# A helical minibinder on a bacterial GAF domain

The starting design is a 67-residue minibinder that lays its third helix across a bacterial GAF domain-containing protein, reaching the target's β-strands. Its second helix rests against a target helix, while its first touches the edge of the site. All structures and outcomes here are computed predictions, untested by experiment.

Target sequence: MSEFLKQIEALLAQPQPLEPVLHAVLKHFHSETGTIHRARCGKTNASTCAQVGLPPQMLEVVKTIPVGKRIAGQVIAQSRPVTICNLQTDTSGVAKPGAKQTGVGGALCVPLRNGDKIVETLGIGTARQHEYSPDEMHKLEDIARLIGTQIKSV

Starting binder sequence: SKYMLEEMVDEMEEEVRNDPDITEETRRQILKVVKELREMLKEDTPEAFAMVMRILRSIYWILILYN

Modelled complex:
């Protein structure tokens, strides 16, 4: 873990670090899709800072989609990680019925913090049937604290 | 399973058109992608069907996280 955090620190020191960081995080968690999305504090609707793993047809969608009230908005409102695991059996209503037919497997979203303030969200996901464990959530939160601290200093 | 994918695309379109929580810009952008999915289904190949499924999954993943 500490060797991985050193890798993330090195990537964050480079220009335009977010996609390389997101690639490294996804590899570390054996996951295929990731986004870093700005939590708006009364700013414009420009929202997504980075993405990896989305098909080209989705790029315009992801550039303009706001945080909203779903998982990323819940992360901000609750100031804690939110996960959806085993979307095939999910009864919470967070995933739309059509999502189960596509085989969406698992998603985990954590806050990116600068001090006590949440400034962005970091979401990861996989098509495999996967429950992100409490240990995985804790590790992603540690990575997110590092990212949130260093991005704001630039 | 072309018919299954056509039903999934139709359901996606209806869900997006009627979703009260998305912005009009997001709705417009997703509906443009839905049009592309229907064109891909006309190709009637396994590769196009796999790409349609991948894109549908990505739309739902984005809507689970955001908006």
């Amino acid at each position: 873990m500490s060797e991985f955090l050193k890798q993330i620190e090195a990537l964050l020191a480079q220009p335009q670090p977010l996609e390389p960081v997101l690639h490294a995080v996804l590899k570390h968690f054996h996951s295929e899709t990731g986004t870093i999305h700005r939590a708006r504090c009364g700013k414009t609707n420009a929202s997504t800072c980075a993405q990896v793993g989305l098909p080209p047809q989705m790029l315009e969608v992801v550039k303009t989609i706001p945080v909203g009230k779903r998982i990323a908005g819940q992360v901000i409102a609750q100031s804690r990680p939110v996960t959806i695991c085993n979307l095939q059996t999910d009864t919470s209503g967070v995933a739309k019925p059509g999502a189960k037919q596509t085989g969406v497997g698992g998603a985990l979203c954590v806050p990116l913090r600068n001090g006590d303030k949440i400034v962005e969200t970091l979401g990861i996901g996989t098509a495999r049937q996967h429950e992100y464990s409490p240990d995985e959530m804790h590790k992603l939160e540690d990575i997110a604290r590092l990212i949130g601290t260093q991005i704001k200093s630039v | 399973s072309k018919y299954m994918l056509e039903e999934m695309v139709d359901e996606m379109e209806e869900e997006v058109r009627n979703d009260p929580d998305i912005t009009e810009e997001t709705r417009r952008q997703i509906l443009k992608v839905v049009k592309e999915l229907r064109e891909m289904l006309k190709e009637d190949t396994p590769e196009a069907f796999a790409m349609v499924m991948r894109i549908l999954r990505s739309i739902y993943w984005i809507l689970i996280l955001y908006n």

## The third helix and its flanks

Trial 1 combines T23Y and Y66Q. The binder's loop residue Thr23 grazes target Pro66, while its Tyr66 hydrogen-bonds to target Thr35 and touches His37, Ile65 and Ala72. The predicted verdict is neutral for binding, so the start remains the running best. Tyr23 leans on target Pro66, perhaps offsetting the losses of Gln66, which retains only Ile65.

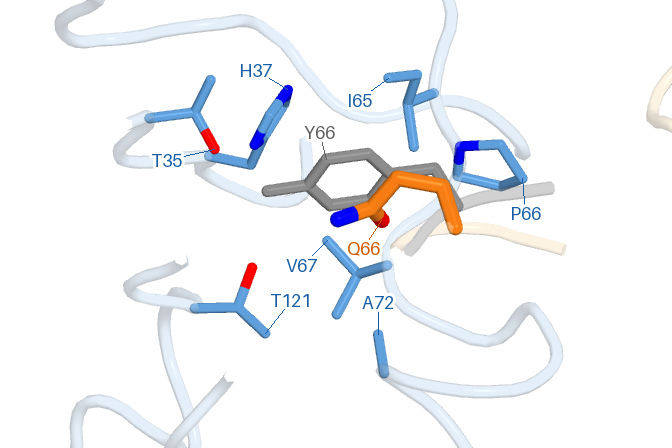
Y66Q near target Thr35, His37 and Ile65, with the old side chain gray, the new one orange and target residues blue. Each close-up shows one of several predicted models, with close polar atoms joined by dashes; the text follows the consensus of the predictions, so the two can differ.

Trial 2 makes M40R and I59L, at positions touching target Gln57 and Met58 respectively. If both are introduced, the target is expected to find an unchanged partner, and neither is kept. Arg40 only brushes Gln57, while Leu59 preserves the hydrophobic contact.

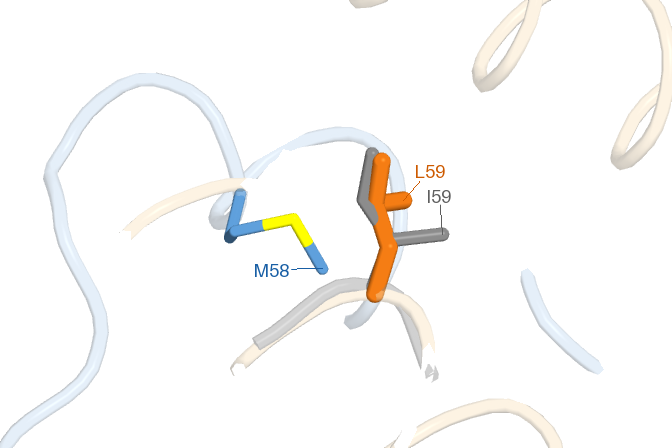
I59L beside target Met58.

Trial 3, E15L, replaces a first-helix glutamate that skims target Lys96, Pro97 and Gly98. Compared with the running best, predicted affinity is about the same, and glutamate stays. Leu15 finds no lasting contact, but there is apparently little to lose in this pose.

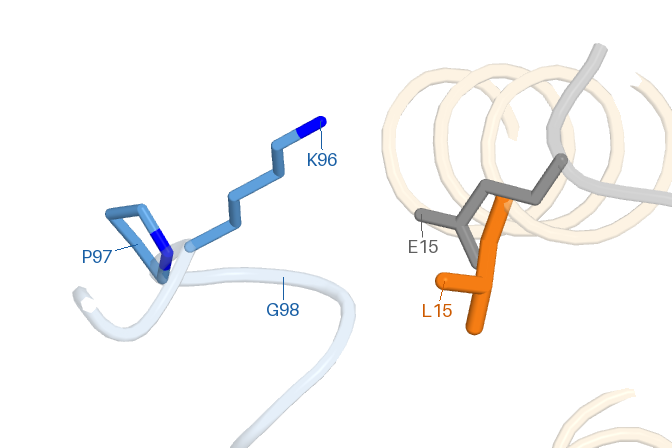
E15L near target Lys96, Pro97 and Gly98.

Trial 4, L65F, replaces a leucine that touches target Ile71 and forms backbone hydrogen bonds with Ile71 and Ala72. This variant is predicted to bind more loosely and is dropped. Phe65 reaches target strand residues Ala107, Cys109 and Gly123 but loses the bond to Ile71, suggesting that the rigid ring displaces the backbone.

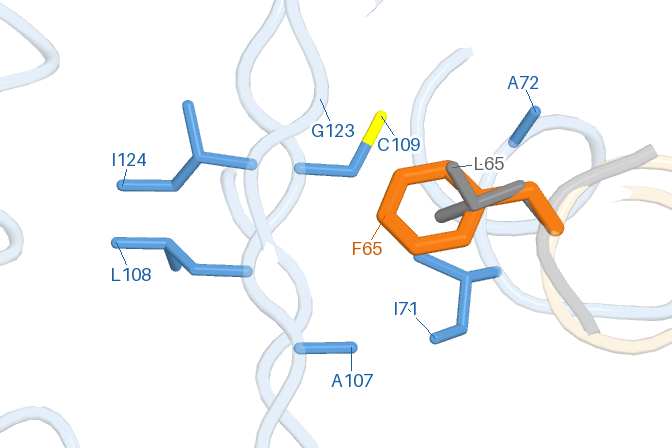
L65F among target Ile71, Ala107, Cys109 and Gly123.

Trial 5, I62L, alters a third-helix residue lying against target Leu54, Met58, Val62 and Ile65. The computed verdict is stabilizing for binding, and the substitution is kept. Leu62 retains only Val62, while binder Val33 gains target Met58. The contacts alone do not explain the gain; leucine's shape may let the helices settle better.

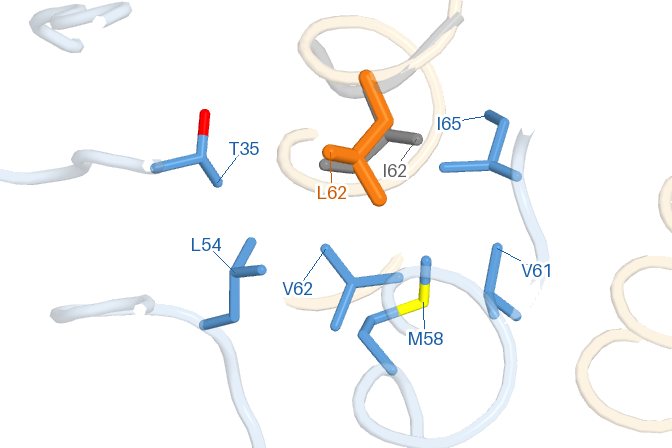
I62L among target Leu54, Met58, Val62 and Ile65.

## The second and third helices

Trial 6 pairs V33Y with L65I. Binder Val33 touches target Met58, and Leu65 holds target Ile71 and Ala72. With both substitutions, the target is predicted to find a far looser partner, so neither stays. Ile65 preserves leucine's contacts, whereas Tyr33 shifts to target Gln57 and Val61. Its bulk is the likelier cause, despite a new hydrogen bond to the Gln57 backbone.

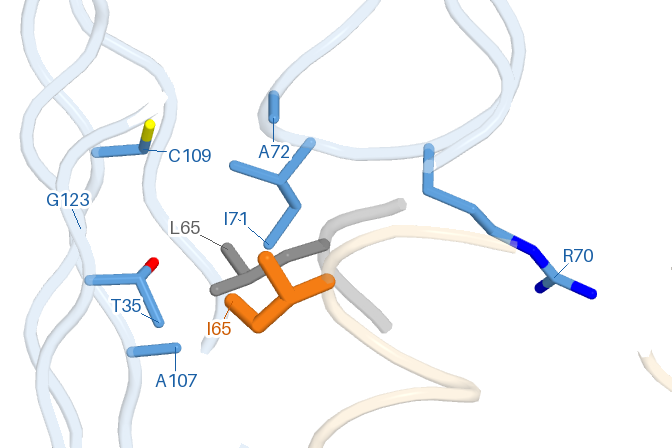
L65I near target Ile71, Ala72 and Cys109.

Trial 7 makes M40F and L56I, where methionine meets target Gln57 and leucine grazes target Thr102. Against the running best, modelled affinity is essentially unchanged, and the pair is set aside. Both replacements reproduce the old contacts, suggesting tolerant peripheral positions.

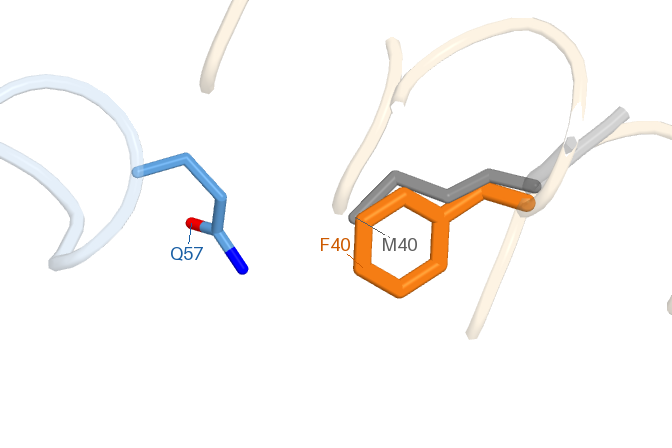
M40F beside target Gln57.

Trial 8, V33M, changes only the valine against target Met58. The variant is predicted to bind far more loosely and is discarded. Met33 touches target Gln57 and Met58, but binder Ile30 loses target Val61, as though the longer side chain wedges the helices apart.

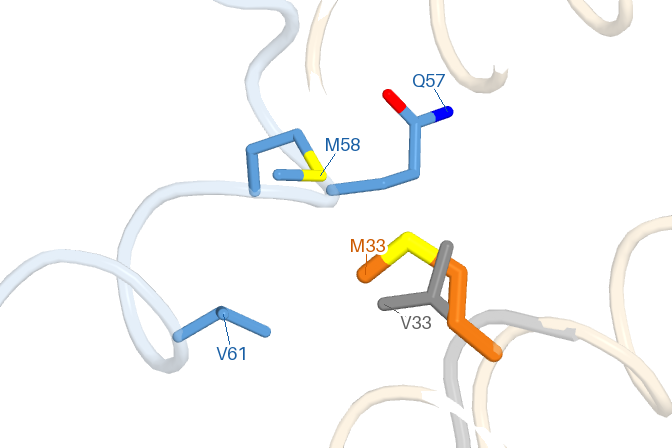
V33M near target Gln57, Met58 and Val61.

Trial 9 combines R57K and L65M. Binder Arg57 hydrogen-bonds to the target's Thr102 backbone and touches Val104 and Ala127; Leu65 rests against target Ile71. The predicted effect is stabilizing for binding, and both are carried forward. Lys57 bonds to the Ala127 backbone instead. Met65 reaches target Cys109 with its backbone bonds intact, plausibly through flexibility, although either substitution could supply the gain.

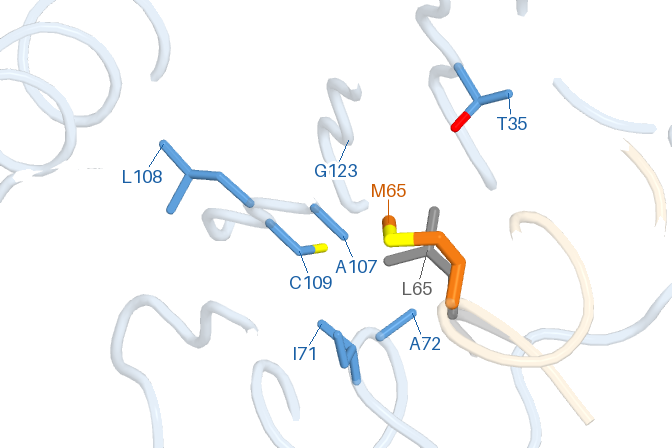
L65M near target Ile71, Ala72 and Cys109.

Trial 10, I30A, shortens a second-helix side chain touching target Val61. If it is introduced, the target is expected to find a looser partner, so isoleucine stays. Ala30 scarcely reaches Val61, probably leaving hydrophobic surface poorly covered.

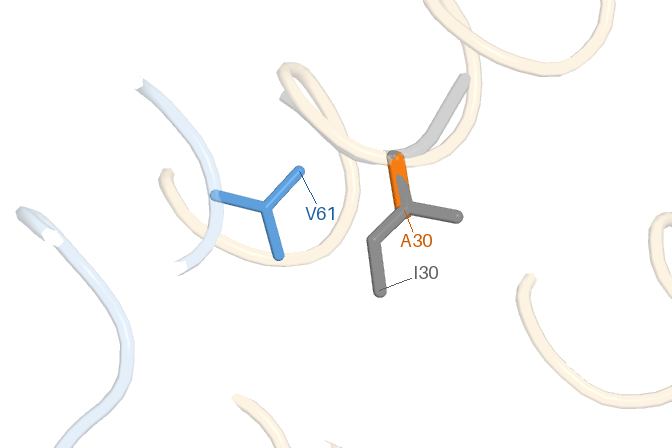
I30A beside target Val61.

Trial 11, V33F, replaces the valine now touching target Gln57 and Met58. Relative to the running best, it shows a large loss of predicted affinity and is rejected. Phe33 keeps both neighbours, but binder Ile30 again loses target Val61, consistent with crowding.

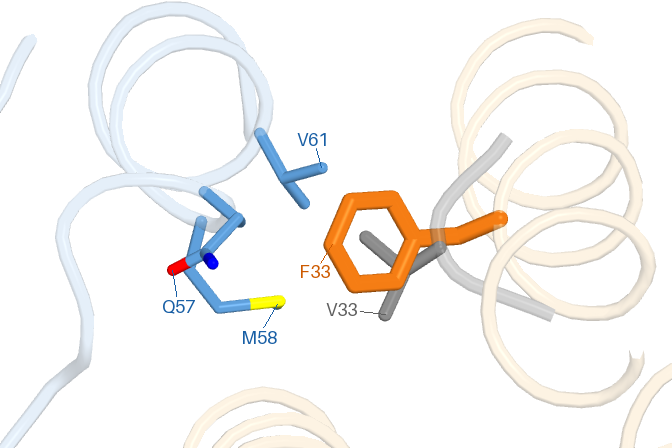
V33F near target Gln57, Met58 and Val61.

## The rim and the third helix's contact face

Trial 12, E15K, replaces a glutamate that now hydrogen-bonds to the target's Gly98 backbone. The variant is modelled to bind more loosely and is not kept. Lys15 has no stable partner; the lost bond or repulsion from target Lys96 may matter in this particular design.

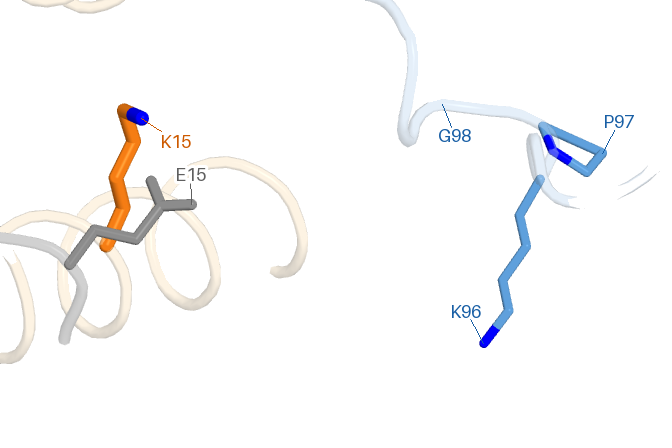
E15K near target Lys96 and Gly98.

Trial 13 makes Y66T and N67E at the binder's C-terminus. Tyr66 bonds to target Thr35 and touches His37, Ile65, Val67 and Ala72; Asn67 shares a backbone bond with target Lys69. The computed verdict is strongly destabilizing for binding, and both are dropped. New backbone bonds form, but Thr66 loses target Thr35, Val67 and Ala72. Since trial 1 tolerates losing the ring, threonine's β-branching or the added negative charge may be responsible.

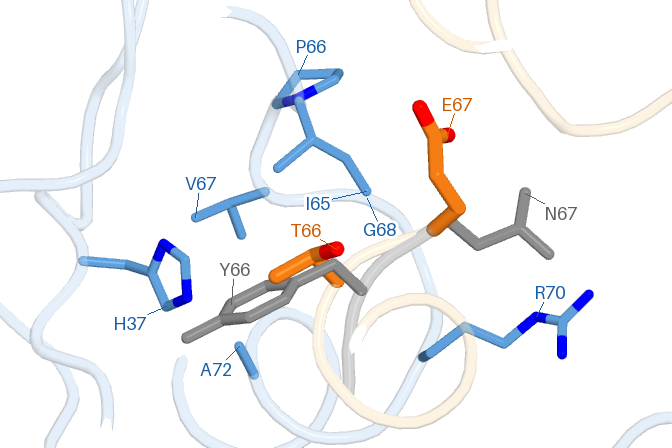
Y66T and N67E near target His37, Ile65, Gly68 and Arg70.

Trial 14 pairs E36D and M40L on the second helix, where Glu36 grazes target Gln57 and Met40 lies against it. With both installed, the target is predicted to find a tighter partner, which becomes the running best. Asp36 takes over the Gln57 contact as Leu40 withdraws. Shorter side chains may fit this edge better, though their contributions cannot be separated.

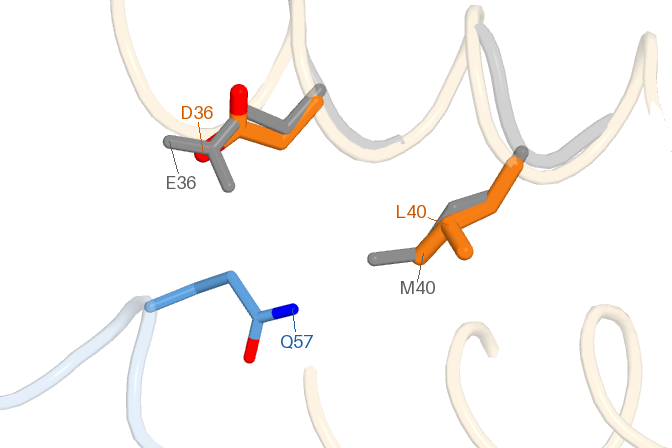
E36D and M40L around target Gln57.

Trial 15, I64A, trims a residue touching target Ile71, Leu87, Val94 and Ala95. Compared with the running best, computed affinity hardly changes, and isoleucine is retained. Ala64 keeps Leu87 and the backbone bond to Ile71, while new contacts from neighbouring binder residues may compensate.

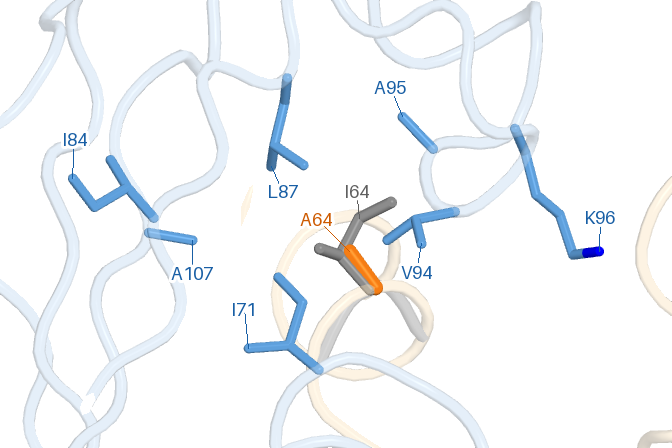
I64A among target Ile71, Leu87, Val94 and Ala95.

Trial 16 combines E15R and Y60K. Both original residues contact target Lys96 and Gly98, and the tyrosine also covers Ala99 and Thr102. The variant is predicted to bind much like the running best and is not adopted. Arg15 disengages, and Lys60 merely skims target Gly103 and Val104. Binder Asp19 moves its salt bridge from target Lys96 to Arg70, but the contacts leave this tolerance unexplained.

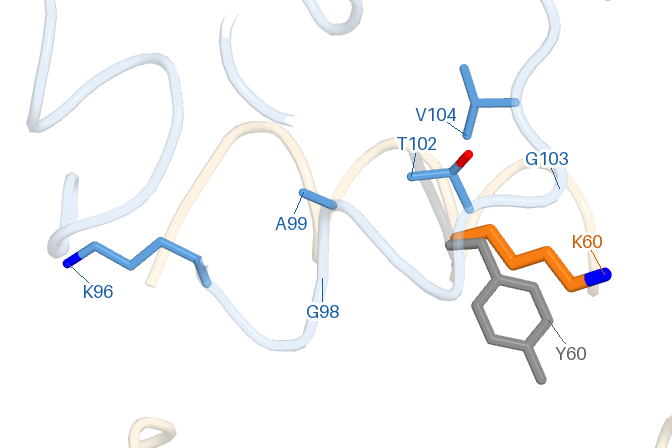
Y60K near target Lys96, Thr102 and Val104.

Trial 17 makes E15Q and I59P, where glutamate meets target Lys96 and Gly98 and isoleucine meets target Met58. The predicted effect is severely destabilizing for binding, and neither is kept. No reliable bound arrangement emerges. Proline, lacking a backbone amide hydrogen, probably disrupts the third helix, although it is not tested alone.

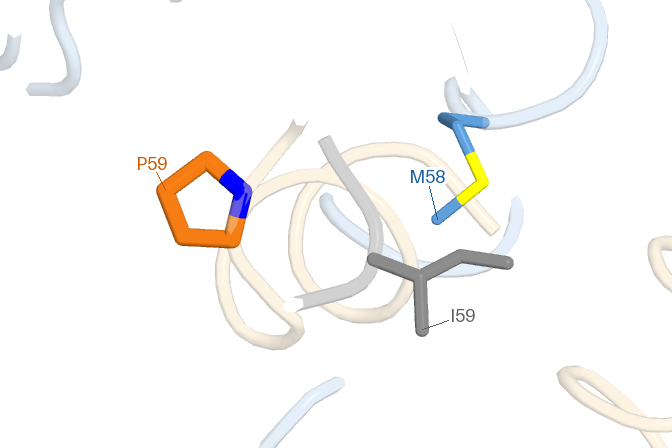
I59P beside target Met58, with the variant laid onto the earlier design's pose.

Trial 18 pairs E11T and D19Q. The binder's first-helix Glu11 brushes target Pro97, Gly98 and Gln101, and its loop residue Asp19 forms a salt bridge with target Lys96. If both are introduced, the target is expected to find a tighter partner, and both are kept. The new residues make only glancing contacts, so the benefit may be indirect: binder Lys57 gains a bond to the target's Gly103 backbone, and Leu62 reaches target Val61.

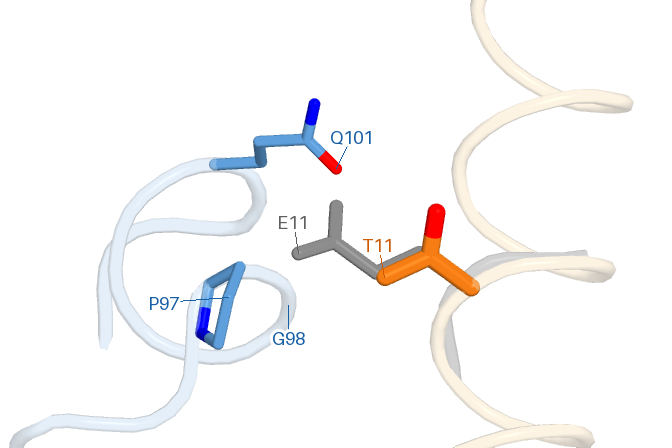
E11T near target Pro97, Gly98 and Gln101.

## The whole interface

The best design carries E11T, D19Q, E36D, M40L, R57K, I62L and L65M. It is predicted to bind far better than the start, with a confidently modelled interface.

Final binder sequence: SKYMLEEMVDTMEEEVRNQPDITEETRRQILKVVKDLRELLKEDTPEAFAMVMRILKSIYWLLIMYN

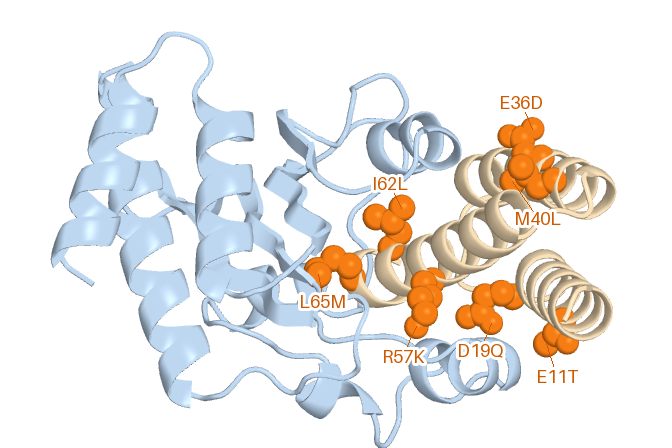
The final complex, with the target pale blue, the binder pale orange and side chains that differ from the start as orange spheres.

The predictions favor an intact third helix carrying the interface. Binder Trp61, never varied, covers the target's strands, while aliphatic residues at 59 and 62, preferably leucine at 62, meet the patch around target Met58. Binder position 65 appears to suit a flexible hydrophobic residue that preserves backbone bonds to target Ile71 and Ala72; methionine is favored together with Lys57.

On the binder's second helix, the predictions favor compact Val33, a hydrophobic residue at 30 long enough to reach target Val61, and Asp36 paired with Leu40. At the binder's rim they favor neutral, polar Thr11 and Gln19 together. They disfavor bulk at 33, alanine at 30, phenylalanine at 65, lysine at 15, the Thr66 and Glu67 pair, and probably proline within the third helix.